Interviewer: The target is an Asp23/Gls24 family envelope stress response protein from Amycolatopsis, with this sequence: MTAGVEIDAGRIATAVQACPHVAGLHAGRFGEIATYLPGGRVPGVRIRPEEITVGVVGHYPAPVRDIAQEVRAAVGAVDRVVHVWIGDIADTPQPA

The starting design is a 79-residue minibinder: SPLYFYESVELKVFNLGEGRLLFILKLVDKNGNAVFIDLESEKMIRVLEANGFDPVLRAVKRLVEEQYKADEKVIPFPV

A model of the two together, with the target as the first chain:
Amino acid sequence: MTAGVEIDAGRIATAVQACPHVAGLHAGRFGEIATYLPGGRVPGVRIRPEEITVGVVGHYPAPVRDIAQEVRAAVGAVDRVVHVWIGDIADTPQPA
Amino acid sequence: SPLYFYESVELKVFNLGEGRLLFILKLVDKNGNAVFIDLESEKMIRVLEANGFDPVLRAVKRLVEEQYKADEKVIPFPV
Repeated sequence: MTAGVEIDAGRIATAVQACPHVAGLHAGRFGEIATYLPGGRVPGVRIRPEEITVGVVGHYPAPVRDIAQEVRAAVGAVDRVVHVWIGDIADTPQPA
Repeated sequence: SPLYFYESVELKVFNLGEGRLLFILKLVDKNGNAVFIDLESEKMIRVLEANGFDPVLRAVKRLVEEQYKADEKVIPFPV
């Protein structure tokens, strides 16, 4: 991100879905992690003045630190903190 | 240990009403970035145990169980 570049929820959503440990976007328990644009809703990305929140479904084994690092890298350089919401895990092992 | 990387770990419990609780684990790094983990599913809990968060989850369980045992001793039966 460079000075004068607007934060683009669609770009973030696309980049996050390409992360190795991300199986998909997650809009939160109640759909609250989303950006609403004239052209439609972008689920899994919420942009606020003080923070950006990205919701994801992790791939097993869902290394929490790696997921967070990948998502923050996918968002790129921004002027606010980036929070990651891990709402579910794909390919989880069967319970013993 | 994941606790080595994070500055703080917070368990948030929200009362959704009608006997429903929402459990969220919040992990904050030294830069103020947080990870939120929805603990509703046993699937999520098992993955967190595999990720090395077991000591945190065990500590929470112990404290909750100790509170129940204390309450049970004081009020062991309905009056």

Where do they meet?

Designer: The binder's third strand pairs with a target strand through backbone hydrogen bonds to Val84 and Ile86, and binder Phe36 rests against target His83 and Trp85. The binder's first helix covers target Val64, Ile86 and Ile89. Around the edges lie the target's charged Arg29, Arg72 and Asp88. All structures and changes in binding described here are computed, not measured.

Interviewer: Each mutant is made from the running best and compared with it. What does V35Y do, in the third strand?

Designer: It scores far below the starting design. Val35 touches target Ile86, whereas tyrosine lies against Ala68 and Arg72 on the target helix and hydrogen bonds to the arginine. Other contacts shift: binder Asn33 loses its hydrogen bond to target Val82, and binder Lys43 its salt bridge to target Asp88. The ring may be too bulky to fit without disturbing its neighbours. Valine stays.

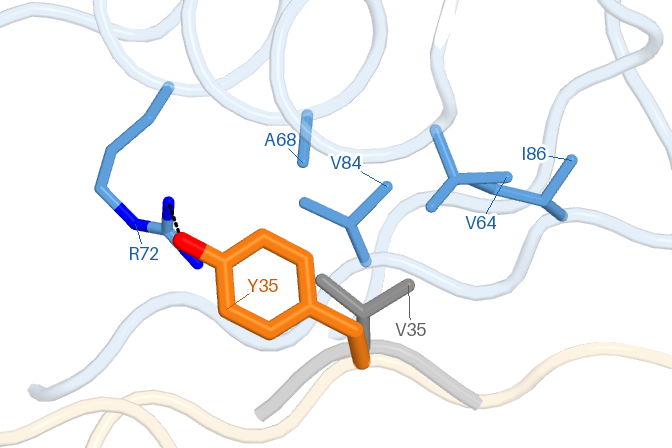
V35Y, with the old side chain gray, the new one orange, and target Val64, Ala68, Arg72, Val84 and Ile86 blue. Each close-up shows one of several predicted models, with close polar atoms joined by dashes; some don't hold up in repeat predictions, and the text doesn't count them.

Interviewer: And R46K, in the first helix?

Designer: It scores about level with the start. The positive charge is preserved, and neither side chain holds a steady contact with the target, so the mutation is set aside.

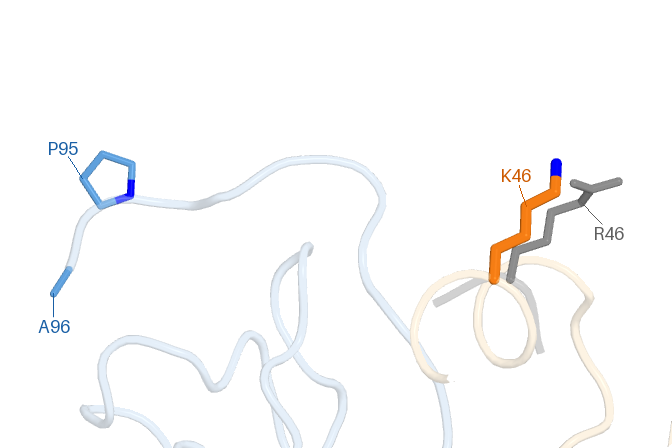
R46K, shown with target Pro95 and Ala96.

Interviewer: What about G32I, in the third strand?

Designer: It is predicted to impair binding severely and is dropped. Gly32 only grazes target Val81 and His83, and the mutant cannot be placed reliably on the target, so there are no new contacts to interpret. Glycine may allow a backbone shape or close approach that branched isoleucine cannot.

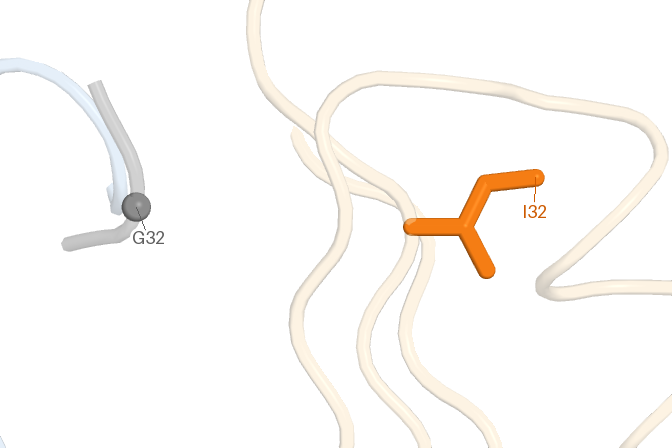
G32I, with the mutant laid onto the earlier design's pose.

Interviewer: How does L22Y fare, in the second strand?

Designer: Predicted binding hardly changes. Leucine brushes target Arg29 and Phe30, while tyrosine settles against both, but binder Asp38 loses its salt bridge to that arginine. The gain and loss may cancel, and leucine remains.

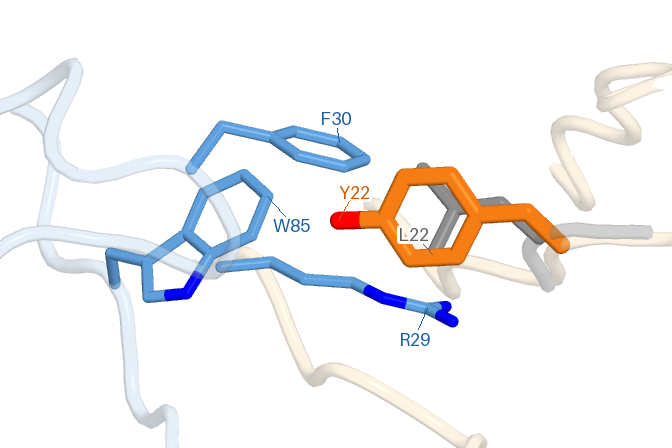
L22Y beside target Arg29, Phe30 and Trp85.

Interviewer: And I24V, on the same strand?

Designer: It is expected neither to help nor to hurt. Valine is one carbon smaller but still reaches target Trp85, which suggests that either hydrophobic side chain is enough. The design keeps isoleucine.

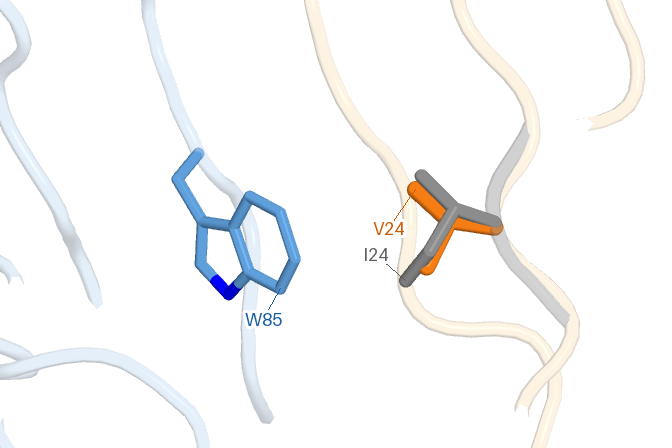
I24V next to target Trp85.

Interviewer: What happens with V35I?

Designer: It scores above the start and becomes the running best. Isoleucine keeps valine's contact with target Ile86 and adds target Ala68, while several contacts elsewhere come and go. One extra carbon probably fills the space between the target's strand and helix, where the much larger tyrosine seems to fit poorly.

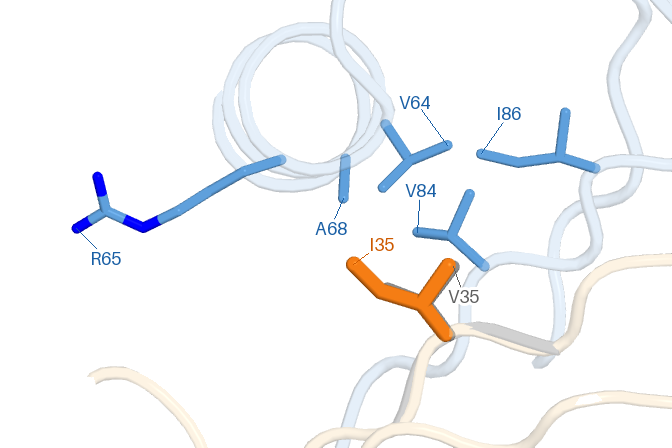
V35I among target Val64, Arg65, Ala68, Val84 and Ile86.

Interviewer: What about D38E, further along the third strand?

Designer: It is predicted to improve binding greatly and is carried forward with Ile35. Aspartate forms a salt bridge with target Arg29 and touches Gly87. Glutamate instead lies against target Arg29 and Trp85 and hydrogen bonds to the tryptophan, keeping the backbone pairing with Ile86. Since the charge is unchanged, the extra reach is the likely benefit, apparently outweighing the lost salt bridge and the nearby negative charge of target Glu32.

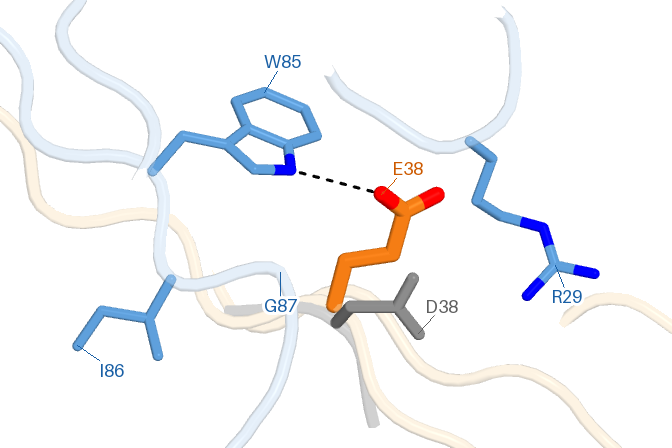
D38E with target Arg29, Trp85, Ile86 and Gly87.

Interviewer: How does L22A do on that background?

Designer: It scores about the same as the running best, so leucine stays. Alanine gives up most of the contact that leucine now makes with target Arg29, while binder Glu38 gains a salt bridge to that arginine. As with tyrosine, one interaction may be standing in for another.

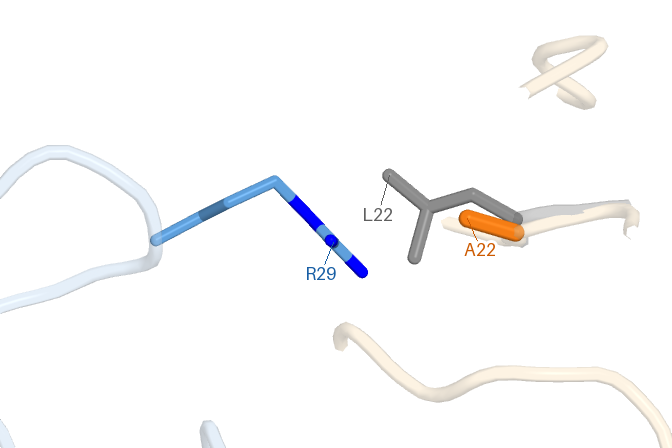
L22A beside target Arg29.

Interviewer: And R46K, with Ile35 and Glu38 in place?

Designer: No real change in binding is predicted. Binder Arg46 now leans on target Tyr60 and forms a salt bridge with Asp91, and lysine does both too. Either long, positive side chain seems to serve, and arginine is retained.

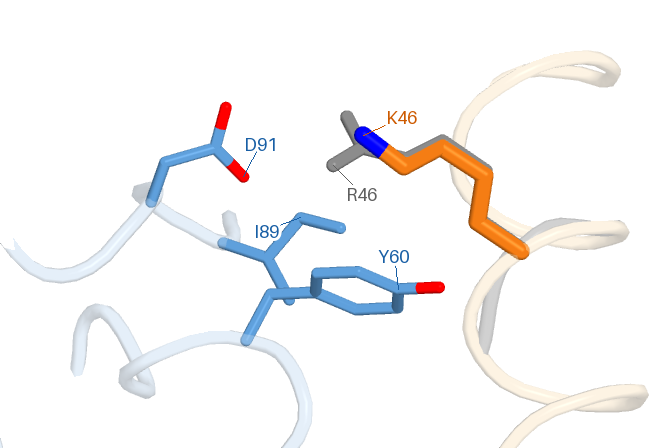
R46K with target Tyr60, Ile89 and Asp91.

Interviewer: What does Y4S do, in the loop near the binder's amino terminus?

Designer: It scores level with the running best and is not adopted. Neither tyrosine nor serine engages the target steadily, so removing the ring takes away no lasting contact.

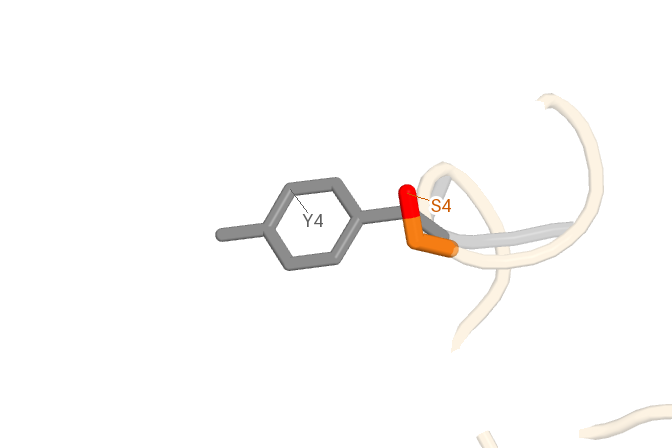
The Y4S mutation in the binder.

Interviewer: What about N33E, in the third strand?

Designer: Expected binding stays about the same. Both residues touch target Arg72 and Val81 and hydrogen bond to the backbone of Val82. Glutamate adds packing against Val82 and a salt bridge with Arg72, but the cost of drawing charged groups out of water may offset that. Asparagine stays.

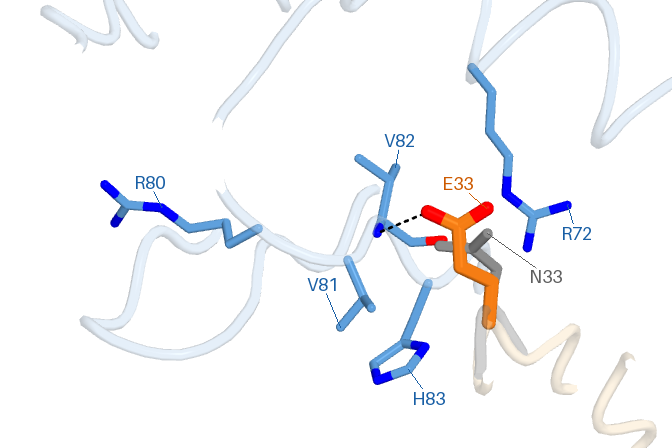
N33E among target Arg72, Arg80, Val81, Val82 and His83.

Interviewer: And N31D, in the loop just before it?

Designer: This mutant scores much like the running best and is left behind. Asparagine and aspartate both merely skim target Val81, and the new charge finds no partner.

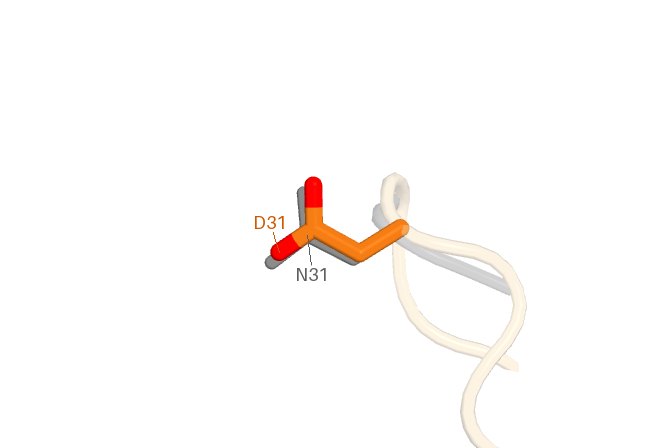
The binder's N31D mutation in close-up.

Interviewer: How does I37L fare, in the third strand?

Designer: It is predicted to leave binding essentially unchanged. Leucine meets target Val64 and Ile86 just as isoleucine does, so this hydrophobic patch appears to accept either branching pattern. Isoleucine is kept.

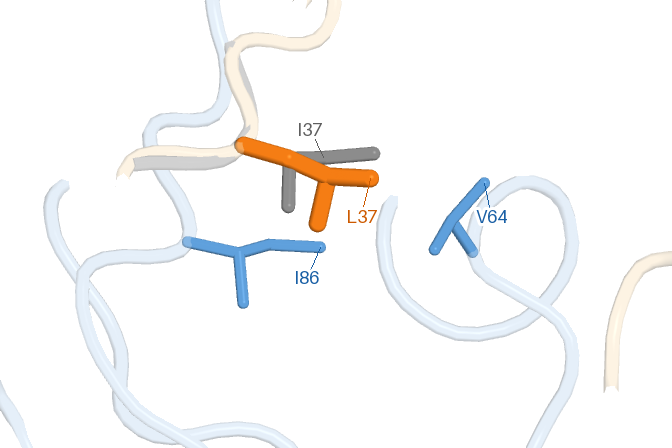
I37L with target Val64 and Ile86.

Interviewer: What happens with A50V, in the first helix?

Designer: It scores on a par with the running best, and alanine remains. Valine keeps the contact with target Tyr60 and adds Pro61, while binder Asn33 loses its packing against target Arg72. The added hydrophobic surface brings no net predicted benefit.

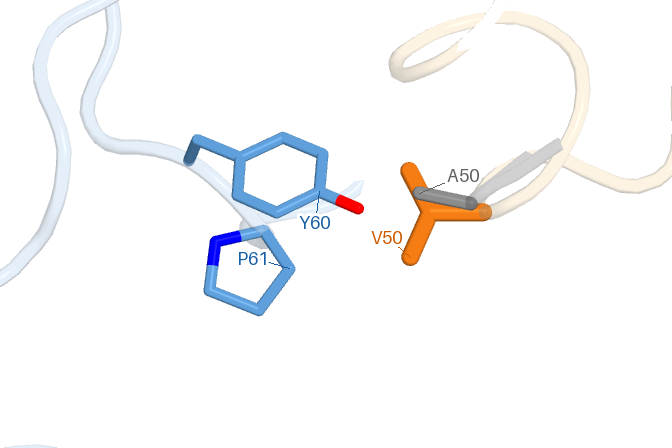
A50V beside target Tyr60 and Pro61.

Interviewer: And A70G, in a loop toward the binder's carboxyl terminus?

Designer: It is expected to help, and this mutant becomes the running best. Neither alanine nor glycine has a steady contact with the target, so the contacts do not explain the gain. Glycine might let the loop adopt a more comfortable shape, but that is conjecture.

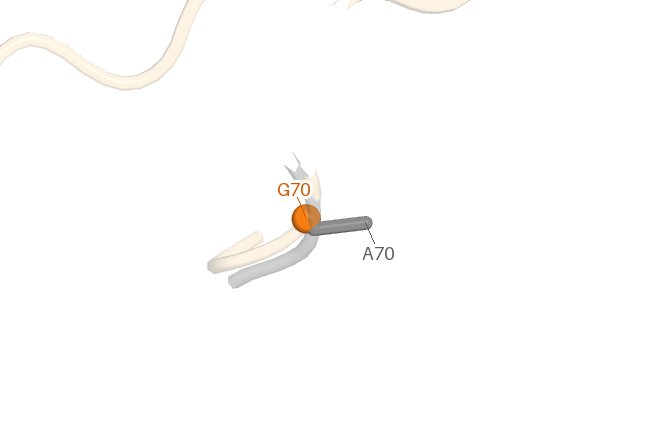
The A70G mutation in the binder.

Interviewer: What does F5P do, in the amino-terminal loop?

Designer: It scores about even with the new running best. Proline lies against target Arg65 as phenylalanine does, suggesting that this contact needs no aromatic ring. Phenylalanine stays.

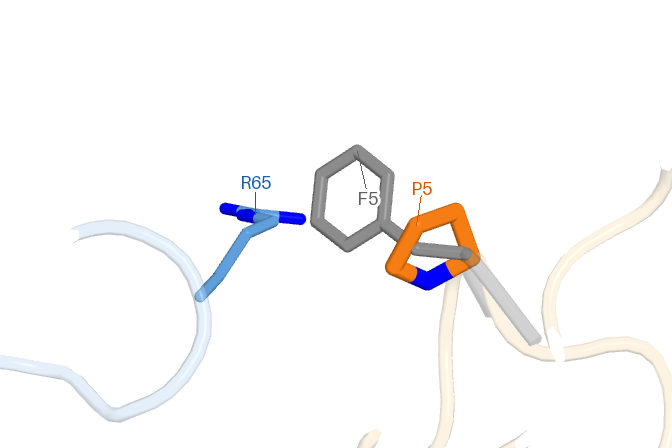
F5P next to target Arg65.

Interviewer: What about K43H, in the first helix?

Designer: Predicted binding is little affected, and the mutation is not kept. Lysine forms a salt bridge with target Asp88 and rests on Ile89. Histidine preserves only the Ile89 contact, while binder Ala50 picks up target Pro61.

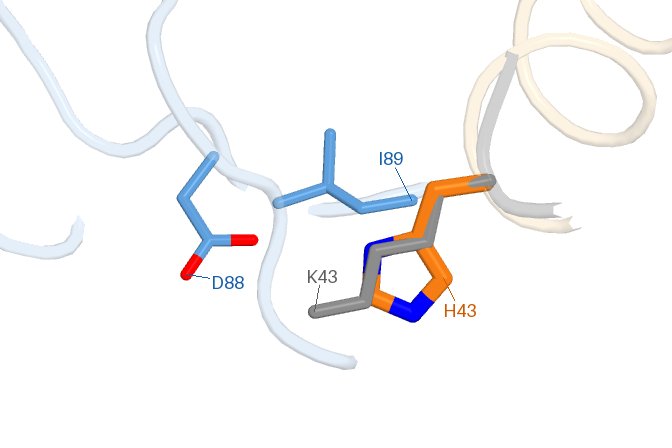
K43H with target Asp88 and Ile89.

Interviewer: And K43V?

Designer: It scores close to the running best, so lysine remains. Valine cannot form the salt bridge but still touches target Ile89, which binder Leu39 now reaches as well. A short, uncharged side chain seems sufficient.

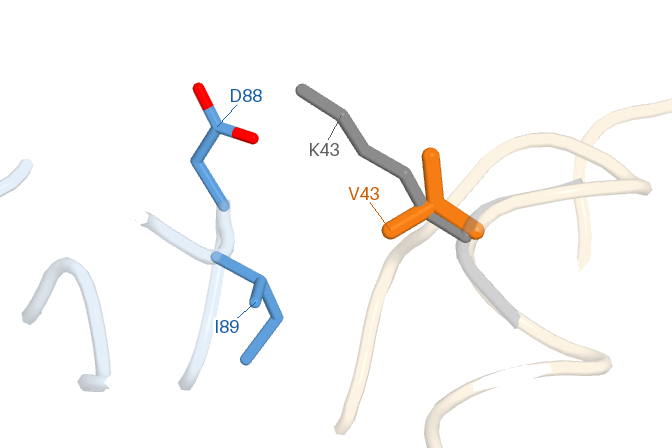
K43V beside target Asp88 and Ile89.

Interviewer: How does K43M compare?

Designer: It too is expected to make little difference and is not adopted. Methionine resembles lysine's long stem without the charge, and it holds the contact with target Ile89. All three replacements lose the salt bridge to target Asp88 without a predicted penalty, so that bridge probably contributes little.

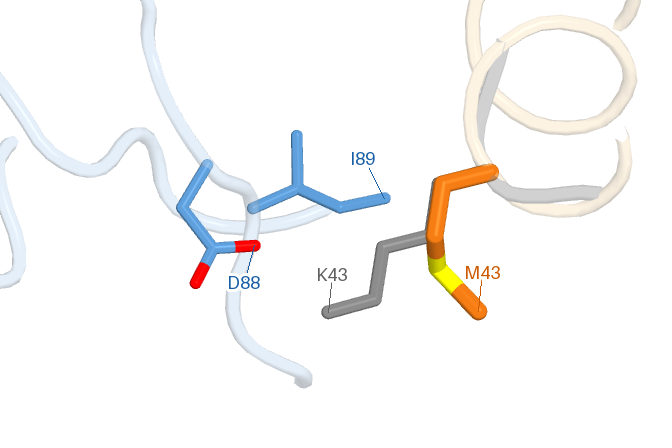
K43M, shown with target Asp88 and Ile89.

Interviewer: Which design comes out best overall?

Designer: The one carrying V35I, D38E and A70G. It scores far above the start, and its interface is predicted with confidence. Its sequence is: SPLYFYESVELKVFNLGEGRLLFILKLVDKNGNAIFIELESEKMIRVLEANGFDPVLRAVKRLVEEQYKGDEKVIPFPV

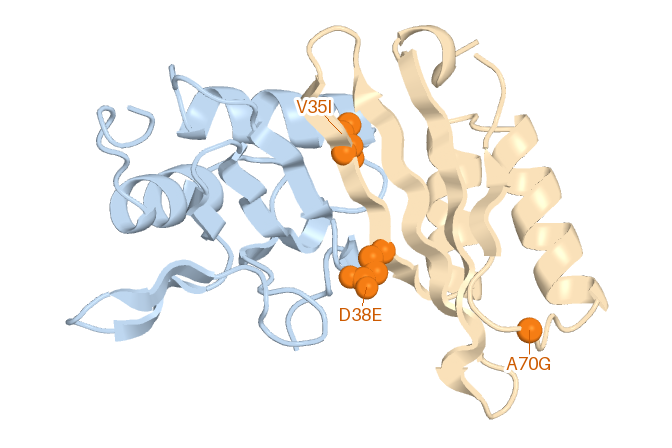
The whole final complex, with the target pale blue, the binder pale orange, and the side chains that differ from the start as orange spheres.

Interviewer: What does this target want from a binder?

Designer: The predictions favor a strand whose positions 34, 36 and 38 pair with the backbone of target Val84 and Ile86. At binder position 35 they favor a medium-sized hydrophobic side chain, isoleucine, facing target Val64 and Ala68. At 38 they favor glutamate, long enough to hydrogen bond to target Trp85 while lying against Arg29. Glycine is preferred at binder position 70, for reasons the interface does not reveal.

Around that core, binder Phe36 and Ile24 cover target Trp85, and binder Ile37 meets target Val64 and Ile86, with similar aliphatic residues tolerated at 24 and 37. The binder's first helix covers target Tyr60, Val64 and Ile89, and accepts varied side chains at position 43.

The changes to avoid are tyrosine at binder position 35 and isoleucine in place of Gly32, and probably similar bulk at either spot. Adding a salt bridge at binder position 33 or removing one at 43 barely moves predicted binding. The predictions favor getting side-chain size and reach to fit along the paired strand over adding charge pairs at its edges.